# Fitting an antibody to a Leptospira lipoprotein

The site on this TIGR04452 family lipoprotein from Leptospira poses a mixed chemical problem. Its helices display leucine, isoleucine and phenylalanine, while acidic side chains, amides and exposed backbone lie close by. A binder has to cover the nonpolar surface without leaving buried polar groups short of partners.

Target sequence: MKHKIKIILFTIFINYCSITGYEGEKGSEVKKSLSELLISLALADNNTESNLIIVNIFLNRIEDKTYYREDPVADCKKRISYLFLRILDSNFTFQINCNLKAKGYFN

Starting antibody Fv: VH: QVQLVQSGAEVKKPGASVKVSCKAFGYNFYYGLMHWVRQAPGQGLEWVGWIIPNVAITRYAQKFQGRVTMTRDTSISTAYMELSRLRSDDTAVYYCARNEAGYQSIVLAYWGQGTMVTVSS VL: DIQMTQSPSSVSASVGDRVTIACQASQSISSYLNWYQQRPGKAPQLLIYKASTLQSGVPSRFSGSGSGTDFTLTINSLQPEDFATYYCQQNSNYPLTFGGGTKLEIK

Structure prediction before any mutation:
Amino acid sequence: MKHKIKIILFTIFINYCSITGYEGEKGSEVKKSLSELLISLALADNNTESNLIIVNIFLNRIEDKTYYREDPVADCKKRISYLFLRILDSNFTFQINCNLKAKGYFN
Amino acid sequence: QVQLVQSGAEVKKPGASVKVSCKAFGYNFYYGLMHWVRQAPGQGLEWVGWIIPNVAITRYAQKFQGRVTMTRDTSISTAYMELSRLRSDDTAVYYCARNEAGYQSIVLAYWGQGTMVTVSS
Amino acid sequence: DIQMTQSPSSVSASVGDRVTIACQASQSISSYLNWYQQRPGKAPQLLIYKASTLQSGVPSRFSGSGSGTDFTLTINSLQPEDFATYYCQQNSNYPLTFGGGTKLEIK
């Protein structure tokens, strides 16, 4: 059992590194695309300074040279897009609830 | 730098529709808001609404709800405002305007040159 | 809707004069007030945002003050290029609304 698991994990790691080379979305590109959405959302509200502080804190947790898993990034963009519907609501509270996952060797 | 270039003047009859375009230059069109503001001859400024070009979400002043449609084509960095069932009191210069790059909400820092729409019989 | 009342509707002044223009909101708008200048036949230009912050490139002879419901634009030492119409605009609540304008004319 342990020997077969180690062989499988090693094989997966080798193929991942050889074929993809840390494929995923680079953190600098994720930051750029998310900032376009998040700053647009913040600008649609009158409390922009507070909202931009929240946006800046979130974006600064994204490392420029790290690669991120594509599905969580896509989900984050989708969740942000739905927040635009809430910004038309007088009770809207500006929050960023995204679960970005840095790309690891094995998950 | 930032420049907004609008389509030319239009003359329409009551009941018709008009579609004004606003092409953006010198900034990331996916960023921020595009507002539309009108000004009747000799009158003040009136906010019509905005579009968020990134996601095509719109907000309109209530008096235009049901008659105005704002759209965009991100491939050519162009926003559009269509006003239907035109009346003589829709005669105005229509401006597109946007916020400054960065962090200034609902501050109309950059304006197009305006598009005169004349509605007359 | 928040109504914005400007006074006076017009003012005559000479080059070198100091002019004040008032703007009153129908309810508190905190500091969410902007000032625009419009020369004849031209699009408006942003002068001041957030009640008192000068837009980049605006001469220091322009200043804004106020919060809540009462706001003032002050132009010190009028120049020939300052003869225009001035508008206040609130961005506290949708719909965004403008004052009726103040036309500043040469005496």
């Amino acid at each position: 059992m342990k020997h077969k698991i180690k062989i499988i994990l090693f094989t997966i790691f080798i193929n991942y590194c050889s074929i993809t080379g840390y494929e995923g979305e680079k953190g600098s590109e994720v930051k750029k695309s998310l900032s376009e959405l998040l700053i647009s959302l913040a600008l649609a509200d009158n409390n922009t300074e507070s909202n931009l502080i929240i946006v800046n804190i979130f974006l600064n947790r994204i490392e420029d040279k790290t690669y991120y898993r594509e599905d969580p990034v896509a989900d984050c963009k989708k969740r942000i897009s739905y927040l635009f519907l809430r910004i038309l609501d007088s009770n809207f509270t500006f929050q960023i609830n995204c679960n970005l996952k840095a790309k690891g060797y094995f998950n | 730098q930032v420049q907004l270039v609008q389509s030319g003047a239009e003359v329409k009859k009551p009941g018709a529709s008009v579609k004004v375009s606003c092409k953006a230059f010198g900034y990331n069109f996916y960023y921020g808001l595009m507002h539309w503001v009108r000004q009747a001859p000799g009158q003040g400024l009136e906010w019509v609404g905005w579009i968020i070009p990134n996601v095509a979400i719109t907000r309109y002043a209530q008096k235009f709800q049901g008659r105005v449609t704002m759209t965009r084509d991100t491939s050519i960095s162009t926003a559009y405002m269509e006003l239907s069932r035109l009346r003589s009191d829709d005669t105005a210069v229509y401006y597109c305007a946007r916020n400054e790059a960065g962090y200034q909400s609902i501050v109309l820092a950059y304006w197009g040159q305006g598009t005169m729409v004349t509605v007359s019989s | 809707d928040i109504q914005m009342t400007q006074s006076p509707s017009s003012v005559s002044a000479s080059v070198g004069d100091r002019v004040t223009i008032a703007c009153q909101a129908s309810q508190s708008i905190s500091s969410y007030l902007n000032w625009y200048q419009q020369r004849p036949g031209k699009a408006p230009q942003l002068l001041i945002y957030k009640a008192s912050t000068l837009q980049s490139g605006v001469p220091s002879r322009f200043s804004g003050s106020g919060s809540g419901t009462d706001f003032t634009l002050t132009i010190n030492s009028l120049q020939p290029e300052d003869f225009a119409t001035y508008y206040c605009q609130q961005n506290s609540n949708y719909p965004l609304t403008f004052g009726g304008g103040t036309k500043l004319e040469i005496k």

All structures and the direction of every binding change are computed, with no measurement to confirm them. Numbering is sequential along each chain, and antibody residues are marked heavy or light. Each trial alters the template, the best design so far, and is compared with it.

## Trial 1: heavy Arg59Leu

Heavy Arg59, in CDR-H2, only grazes target Ile87. Replacing it with leucine is predicted to be damaging, and the variant has no reliable pose. Arginine's reach or polar tip may matter more than that faint contact suggests.

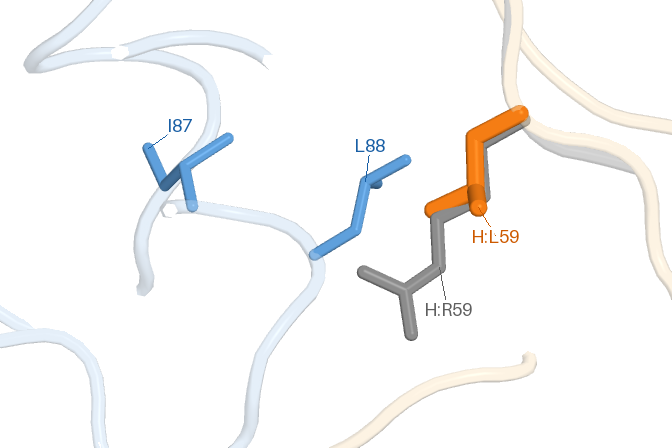
Heavy Arg59Leu laid onto the template's pose, with the old side chain gray, the new one orange and target Ile87 and Leu88 blue. Dashes in these pictures mark polar contacts in a single prediction; only those that persist from model to model count as bonds in the text.

## Trial 2: heavy Gly102Ile + heavy Ser105His + light Tyr94Met

In CDR-H3, heavy Gly102 brushes target Leu43 and heavy Ser105 hydrogen-bonds to the backbone of target Asp45. Light Tyr94, in CDR-L3, bonds to the backbone of target Ala44. Predicted affinity decreases sharply, and the complex cannot be modelled with confidence. Added bulk and disrupted backbone bonds are plausible causes, though no swap is isolated.

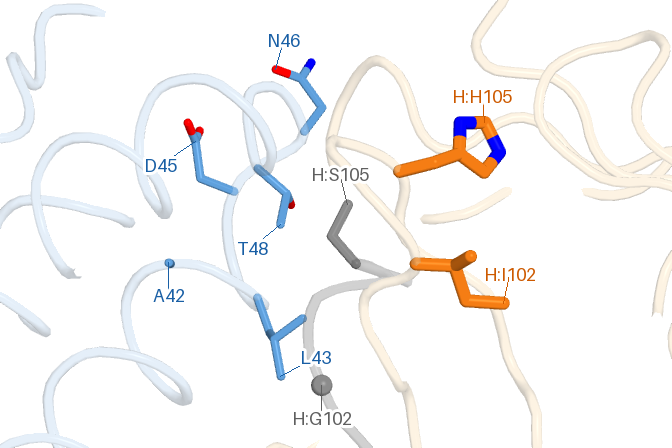
Heavy Ser105His + heavy Gly102Ile on the template's pose, with target Leu43, Asp45 and Asn46.

## Trial 3: heavy Gly32His

Heavy Gly32, in CDR-H1, uses its backbone to hydrogen-bond to target Ser40. Histidine is predicted to be tolerated, and the template stays. The new residue finds no steady partner and the pose shifts. Contacts with target Leu37 and Leu52 disappear, perhaps offset by new ones from other residues to target Ser40, Asn46 and Leu88.

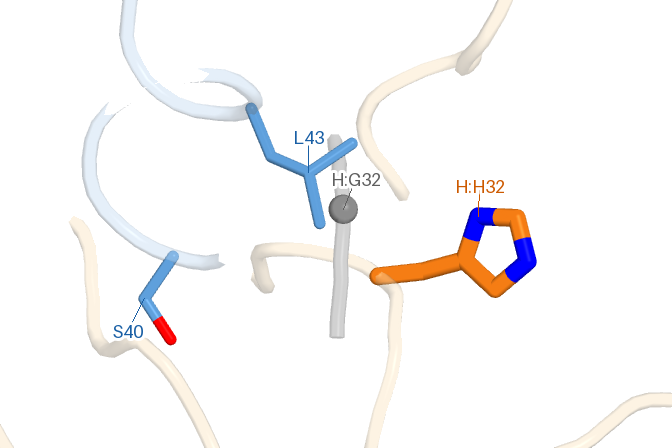
Heavy Gly32His with target Ser40 and Leu43.

## Trial 4: heavy Asn54Thr + heavy Gly102Ile + light Tyr32Leu

Heavy Asn54, in CDR-H2, rests on target Leu37, and heavy Gly102 skims target Leu43. Light Tyr32, in CDR-L1, lies against target Asn46 and bonds to its backbone. The variant is about level by the score and is not kept. In a shifted pose, only heavy Thr54 of the three retains even a faint contact. New contacts elsewhere, including a bond from heavy Arg59 to the backbone of target Ala44, may compensate.

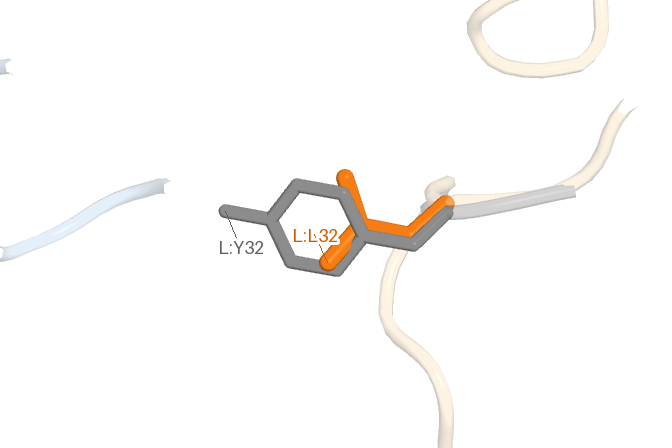
Light Tyr32Leu, with the old binder laid onto the new pose and no target residue near enough to draw.

## Trial 5: heavy Arg59Phe

An aromatic ring replaces heavy Arg59, which lies at the edge of target Ile87. This variant underperforms in silico and yields no dependable pose. Since leucine also loses, nonpolar bulk seems a poor substitute for arginine's charge and hydrogen-bond donors.

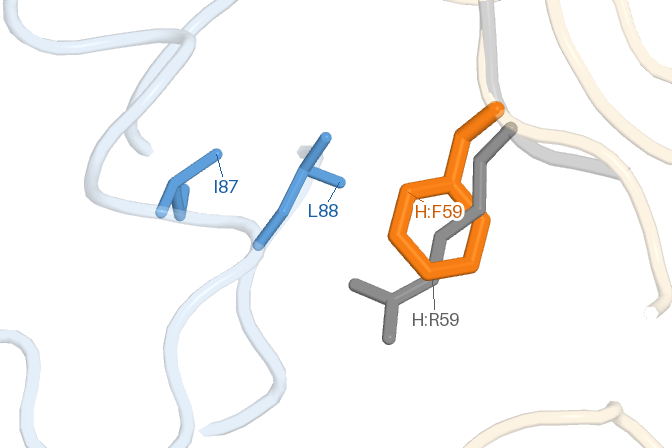
Heavy Arg59Phe on the template's pose, with target Ile87 and Leu88.

## Trial 6: heavy Asn99Leu + heavy Ser105Thr + light Tyr94Thr

Heavy Asn99, in CDR-H3, just reaches target Leu43, while heavy Ser105 and light Tyr94 bond to the target backbone at Asp45 and Ala44, respectively. The modelled interaction gets much weaker, leaving the pose uncertain. Threonine retains a hydroxyl but is more crowded than serine and far shorter than tyrosine, so either bond could suffer. The lost amide may also contribute.

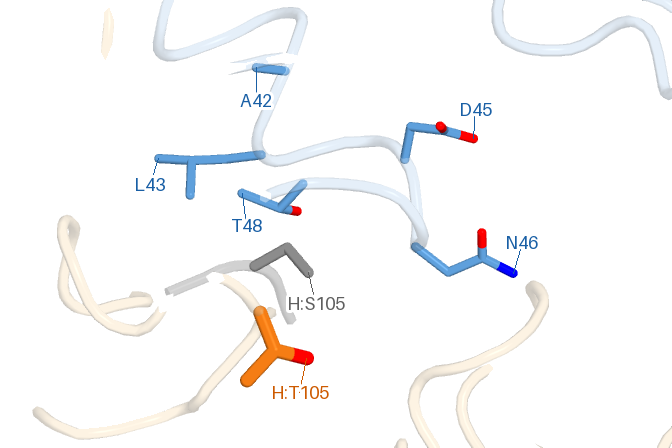
Heavy Ser105Thr on the template's pose, with target Leu43, Asp45 and Asn46.

## Trial 7: heavy Ile52Val

Heavy Ile52, in CDR-H2, sits against target Phe84, and valine shortens it by one carbon. Predicted affinity increases, making this the template. Valine keeps the ring contact, while heavy Arg59 gains a bond to the backbone of target Phe84 and heavy Ile106 meets target Asn46. Heavy Gly32 loses its bond to target Ser40, and heavy Asn54 leaves target Leu37. The smaller side chain may let neighbouring residues settle more favorably.

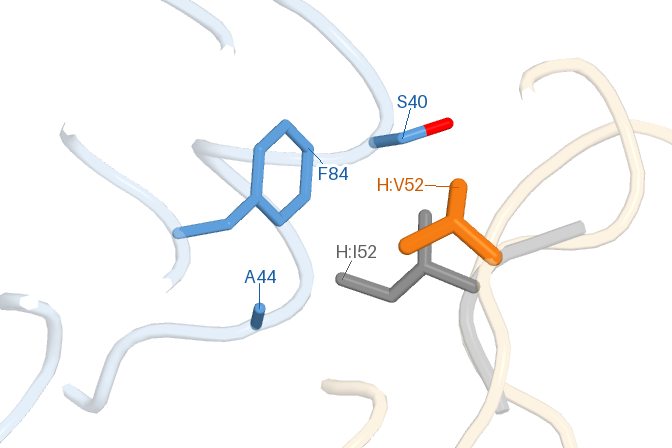
Heavy Ile52Val with target Ser40, Ala44 and Phe84.

## Trial 8: heavy Tyr103Leu

Heavy Tyr103, in CDR-H3, touches target Leu52 in the starting design but has no stable partner in this template. Predicted affinity is essentially unchanged with leucine, which is not adopted. It likewise makes no lasting contact, suggesting that the ring contributes little here.

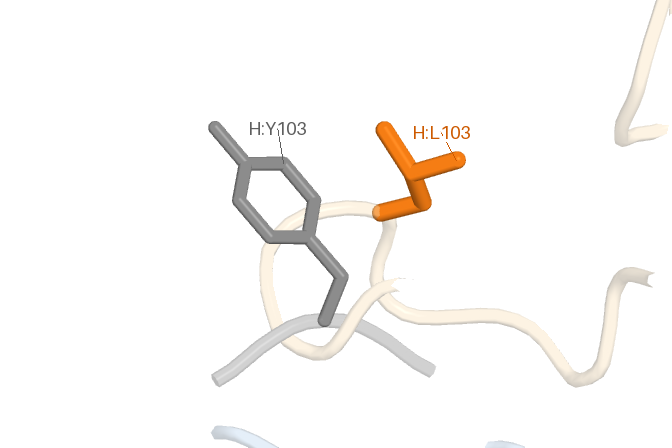
Heavy Tyr103Leu, with the old binder laid onto the new pose and no target residue within drawing range.

## Trial 9: heavy Ile106Gln

Heavy Ile106, in CDR-H3, nestles among target Ala44, Asp45, Asn46 and Leu88. Glutamine is predicted to be severely damaging, and no trustworthy pose emerges. A flexible amide probably fills this space poorly and pays a cost for shedding water.

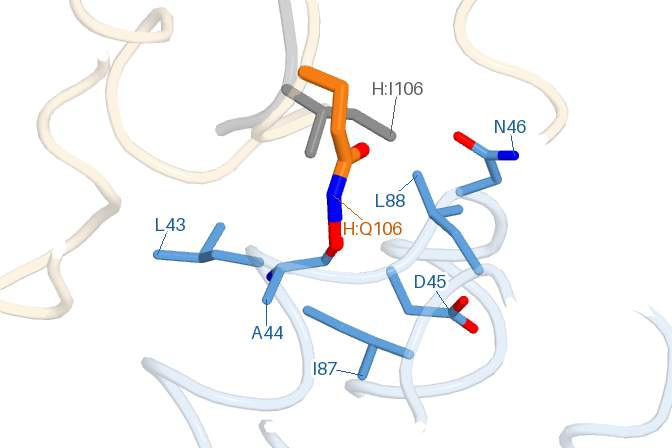
Heavy Ile106Gln with target Ala44, Asp45, Asn46 and Leu88.

## Trial 10: heavy Ile57Leu + heavy Arg59Leu + heavy Tyr103Asn

Heavy Ile57, in CDR-H2, covers target Ser81 and Phe84, while heavy Tyr103 has no steady contact. Heavy Arg59 now bonds to the backbone of target Phe84 and Ile87 and forms a salt bridge with target Asp89. The combination is inferior by the score, with an unresolved pose. Leucine cannot make arginine's polar links, an explanation consistent with trial 1, although the other swaps may contribute.

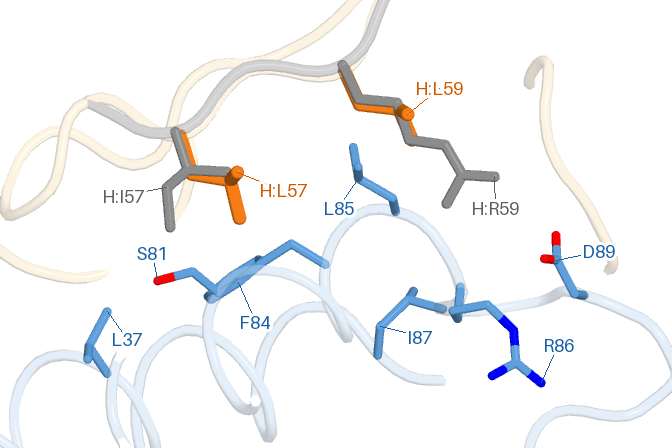
Heavy Arg59Leu + heavy Ile57Leu on the template's pose, with target Ser81, Phe84, Ile87 and Asp89.

## Trial 11: light Tyr94Glu

In this template, light Tyr94 leans on target Ile87 and Leu88. With glutamate, the modelled interaction gets weaker. The new side chain scarcely reaches target Leu88, and heavy Arg59 loses its bond to target Ile87. Despite new heavy-chain contacts with target Ser40 and Ile87, a charge seems unable to replace a ring beside these nonpolar residues.

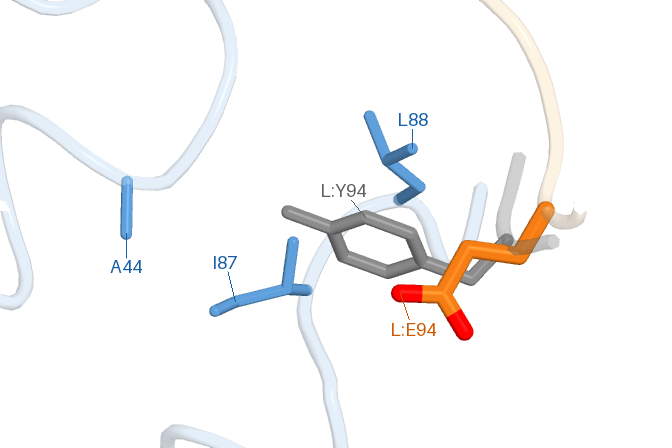
Light Tyr94Glu with target Ala44, Ile87 and Leu88.

## Trial 12: light Asn93Ser

Light Asn93, in CDR-L3, hydrogen-bonds to the backbone of target Leu88. The serine variant outperforms in silico and becomes the template. Serine only brushes that leucine, but heavy Gly32 regains its backbone bond to target Ser40. Giving up one bond may allow better seating elsewhere.

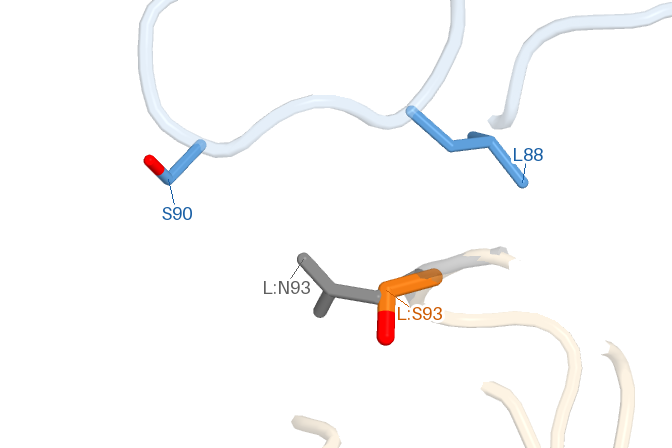
Light Asn93Ser with target Leu88 and Ser90.

## Trial 13: light Tyr32Leu

Light Tyr32, which lies against target Asn46, now changes to leucine alone. The swap is predicted to be tolerated but is not carried forward. Leucine preserves the contact, although heavy Ile57 parts from target Phe84. An aromatic ring appears unnecessary at this light-chain position.

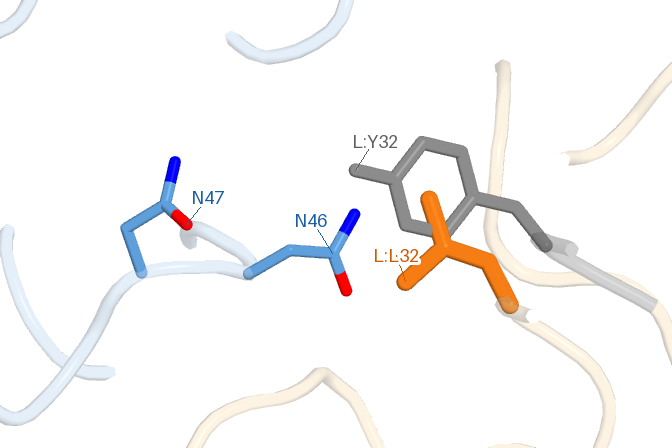
Light Tyr32Leu with target Asn46 and Asn47.

## Trial 14: heavy Ile106Arg + light Asn91His + light Ser92Thr

All three positions meet target Asn46. Heavy Ile106 presses against it, while in CDR-L3 light Asn91 bonds to it through its own backbone and light Ser92 grazes it. Predicted affinity decreases steeply, and no reliable pose remains. Three larger side chains, one charged, may overcrowd this target loop.

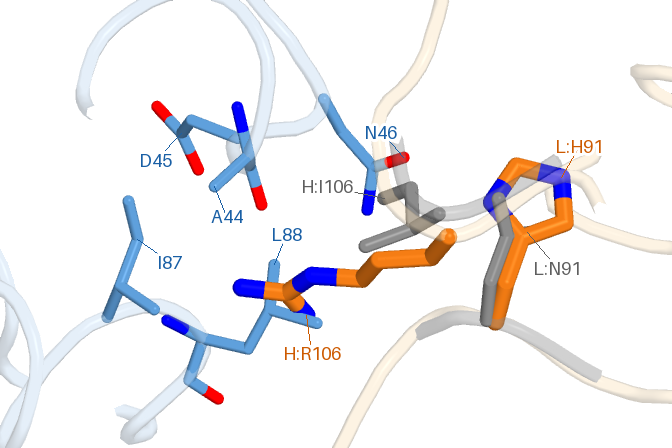
Heavy Ile106Arg + light Asn91His on the template's pose, with target Ala44, Asp45, Asn46 and Leu88.

## Trial 15: heavy Leu33Phe + heavy Ile57Glu + heavy Ile106Tyr

Heavy Leu33, in CDR-H1, and heavy Ile106 both contact target Ala44, while heavy Ile57 rests on target Ser81 and Phe84. The variant is far inferior by the score and cannot be placed confidently. Two rings could crowd the alanine, and a carboxylate may suit the phenylalanine poorly, but these effects cannot be separated.

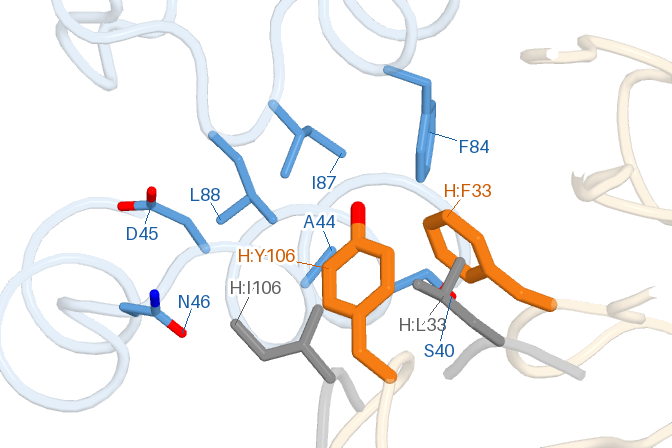
Heavy Ile106Tyr + heavy Leu33Phe with target Ser40, Ala44, Asn46 and Leu88.

## Trial 16: heavy Ile106Leu

Leucine moves the branch point of heavy Ile106, the residue lodged among target Ala44, Asp45, Asn46 and Leu88. It underperforms in silico by a wide margin, with no dependable pose. Because size and hydrophobicity hardly change, isoleucine's particular shape is probably what matters.

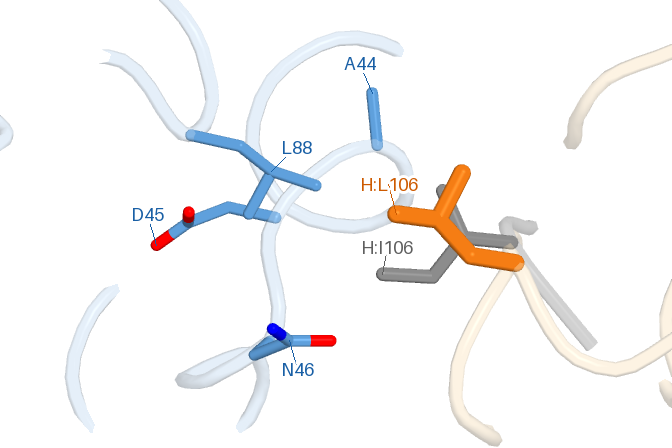
Heavy Ile106Leu with target Ala44, Asp45, Asn46 and Leu88.

## Trial 17: heavy Tyr31Val + heavy Ile57Val + heavy Gly102Glu

Heavy Tyr31, in CDR-H1, lies across target Glu36 and Ile39. Heavy Ile57 contacts target Ser81 and Phe84, and heavy Gly102 has no steady partner. The modelled interaction gets much stronger, and all three swaps enter the template.

Heavy Val31 keeps both partners, heavy Val57 moves to target Leu85, and heavy Asn54 returns to target Leu37. Heavy Ile106 releases target Leu88, and light Tyr94 releases target Ile87. The compact valines may fit the helices better. Heavy Glu102 makes no stable contact that would explain a contribution, and no single swap can take the credit.

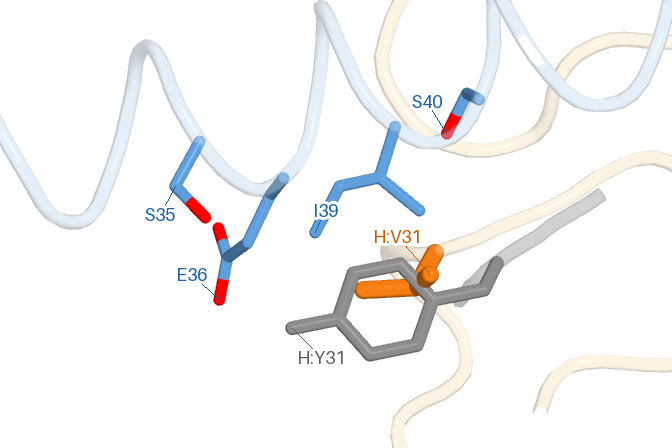
Heavy Tyr31Val with target Glu36, Ile39 and Ser40.

## Trial 18: heavy Tyr30Gly + heavy Val52Ile + heavy Tyr103Asn

Heavy Tyr30, in CDR-H1, covers target Glu36 and bonds through its backbone to target Ser40. Heavy Val52 touches target Phe84, while heavy Tyr103 lacks a steady partner. Together the swaps are predicted to be highly damaging.

Heavy Gly30 retains only faint contacts, and heavy Asn103 grazes target Leu52. Heavy Ile52 still meets target Phe84, but heavy Arg59 loses its bond to that residue's backbone, mirroring trial 7. This loss and the missing heavy Tyr30 ring may both contribute.

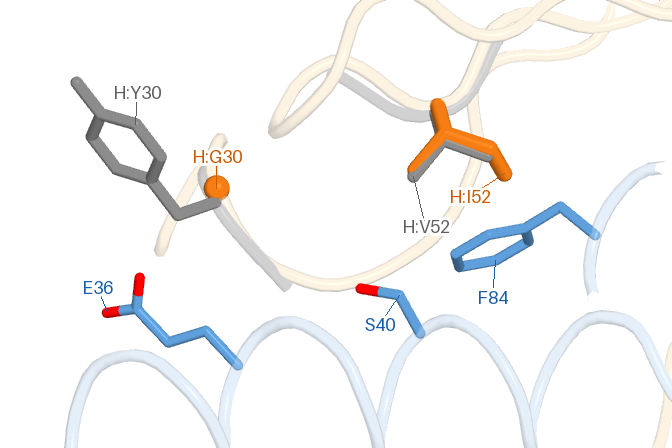
Heavy Val52Ile + heavy Tyr30Gly with target Glu36, Ser40 and Phe84.

## The resulting design and what the target wants

The best design comes from trial 17 and carries heavy Tyr31Val + heavy Ile52Val + heavy Ile57Val + heavy Gly102Glu + light Asn93Ser. It far outperforms the start in silico, and its interface is modelled with confidence.

Final sequence: VH: QVQLVQSGAEVKKPGASVKVSCKAFGYNFYVGLMHWVRQAPGQGLEWVGWIVPNVAVTRYAQKFQGRVTMTRDTSISTAYMELSRLRSDDTAVYYCARNEAEYQSIVLAYWGQGTMVTVSS VL: DIQMTQSPSSVSASVGDRVTIACQASQSISSYLNWYQQRPGKAPQLLIYKASTLQSGVPSRFSGSGSGTDFTLTINSLQPEDFATYYCQQNSSYPLTFGGGTKLEIK

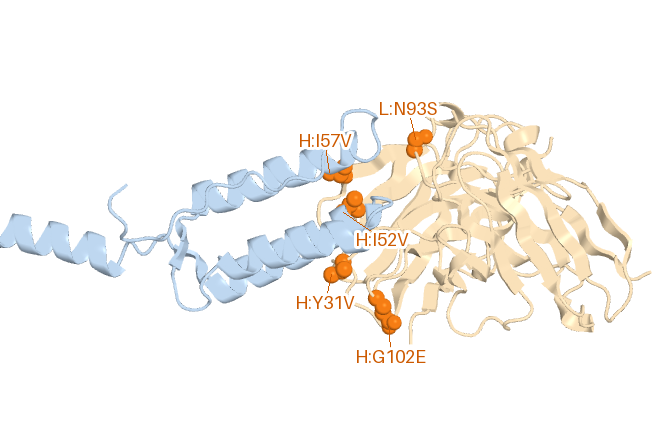
The whole final complex, with the target pale blue, the binder pale orange and side chains that differ from the start as orange spheres.

Against the helices, the predictions favor compact nonpolar side chains. Valine is preferred to isoleucine at heavy 52, beside target Phe84. Heavy Val31 on target Glu36 and Ile39, and heavy Val57 on target Leu85, are supported only as a group with heavy Glu102. Nearby, the backbones of heavy Tyr30 and Gly32 hold target Ser40, and heavy Leu33 covers target Leu43 and Ala44.

Around the loops, the predictions favor specific shapes and bonds. Heavy 106 calls for isoleucine against target Ala44 through Asn46. Heavy 59 suits arginine, which reaches both the target backbone and target Asp89. Light 94 suits tyrosine, which bonds to the backbone of target Ala44 while covering target Leu88, and light 93 does better with a small serine. Light 32 and heavy 103 each accept leucine without gain.

The predictions argue against nonpolar replacements for heavy Arg59, an acid at light 94, and changes to heavy Ile106, even one as conservative as leucine.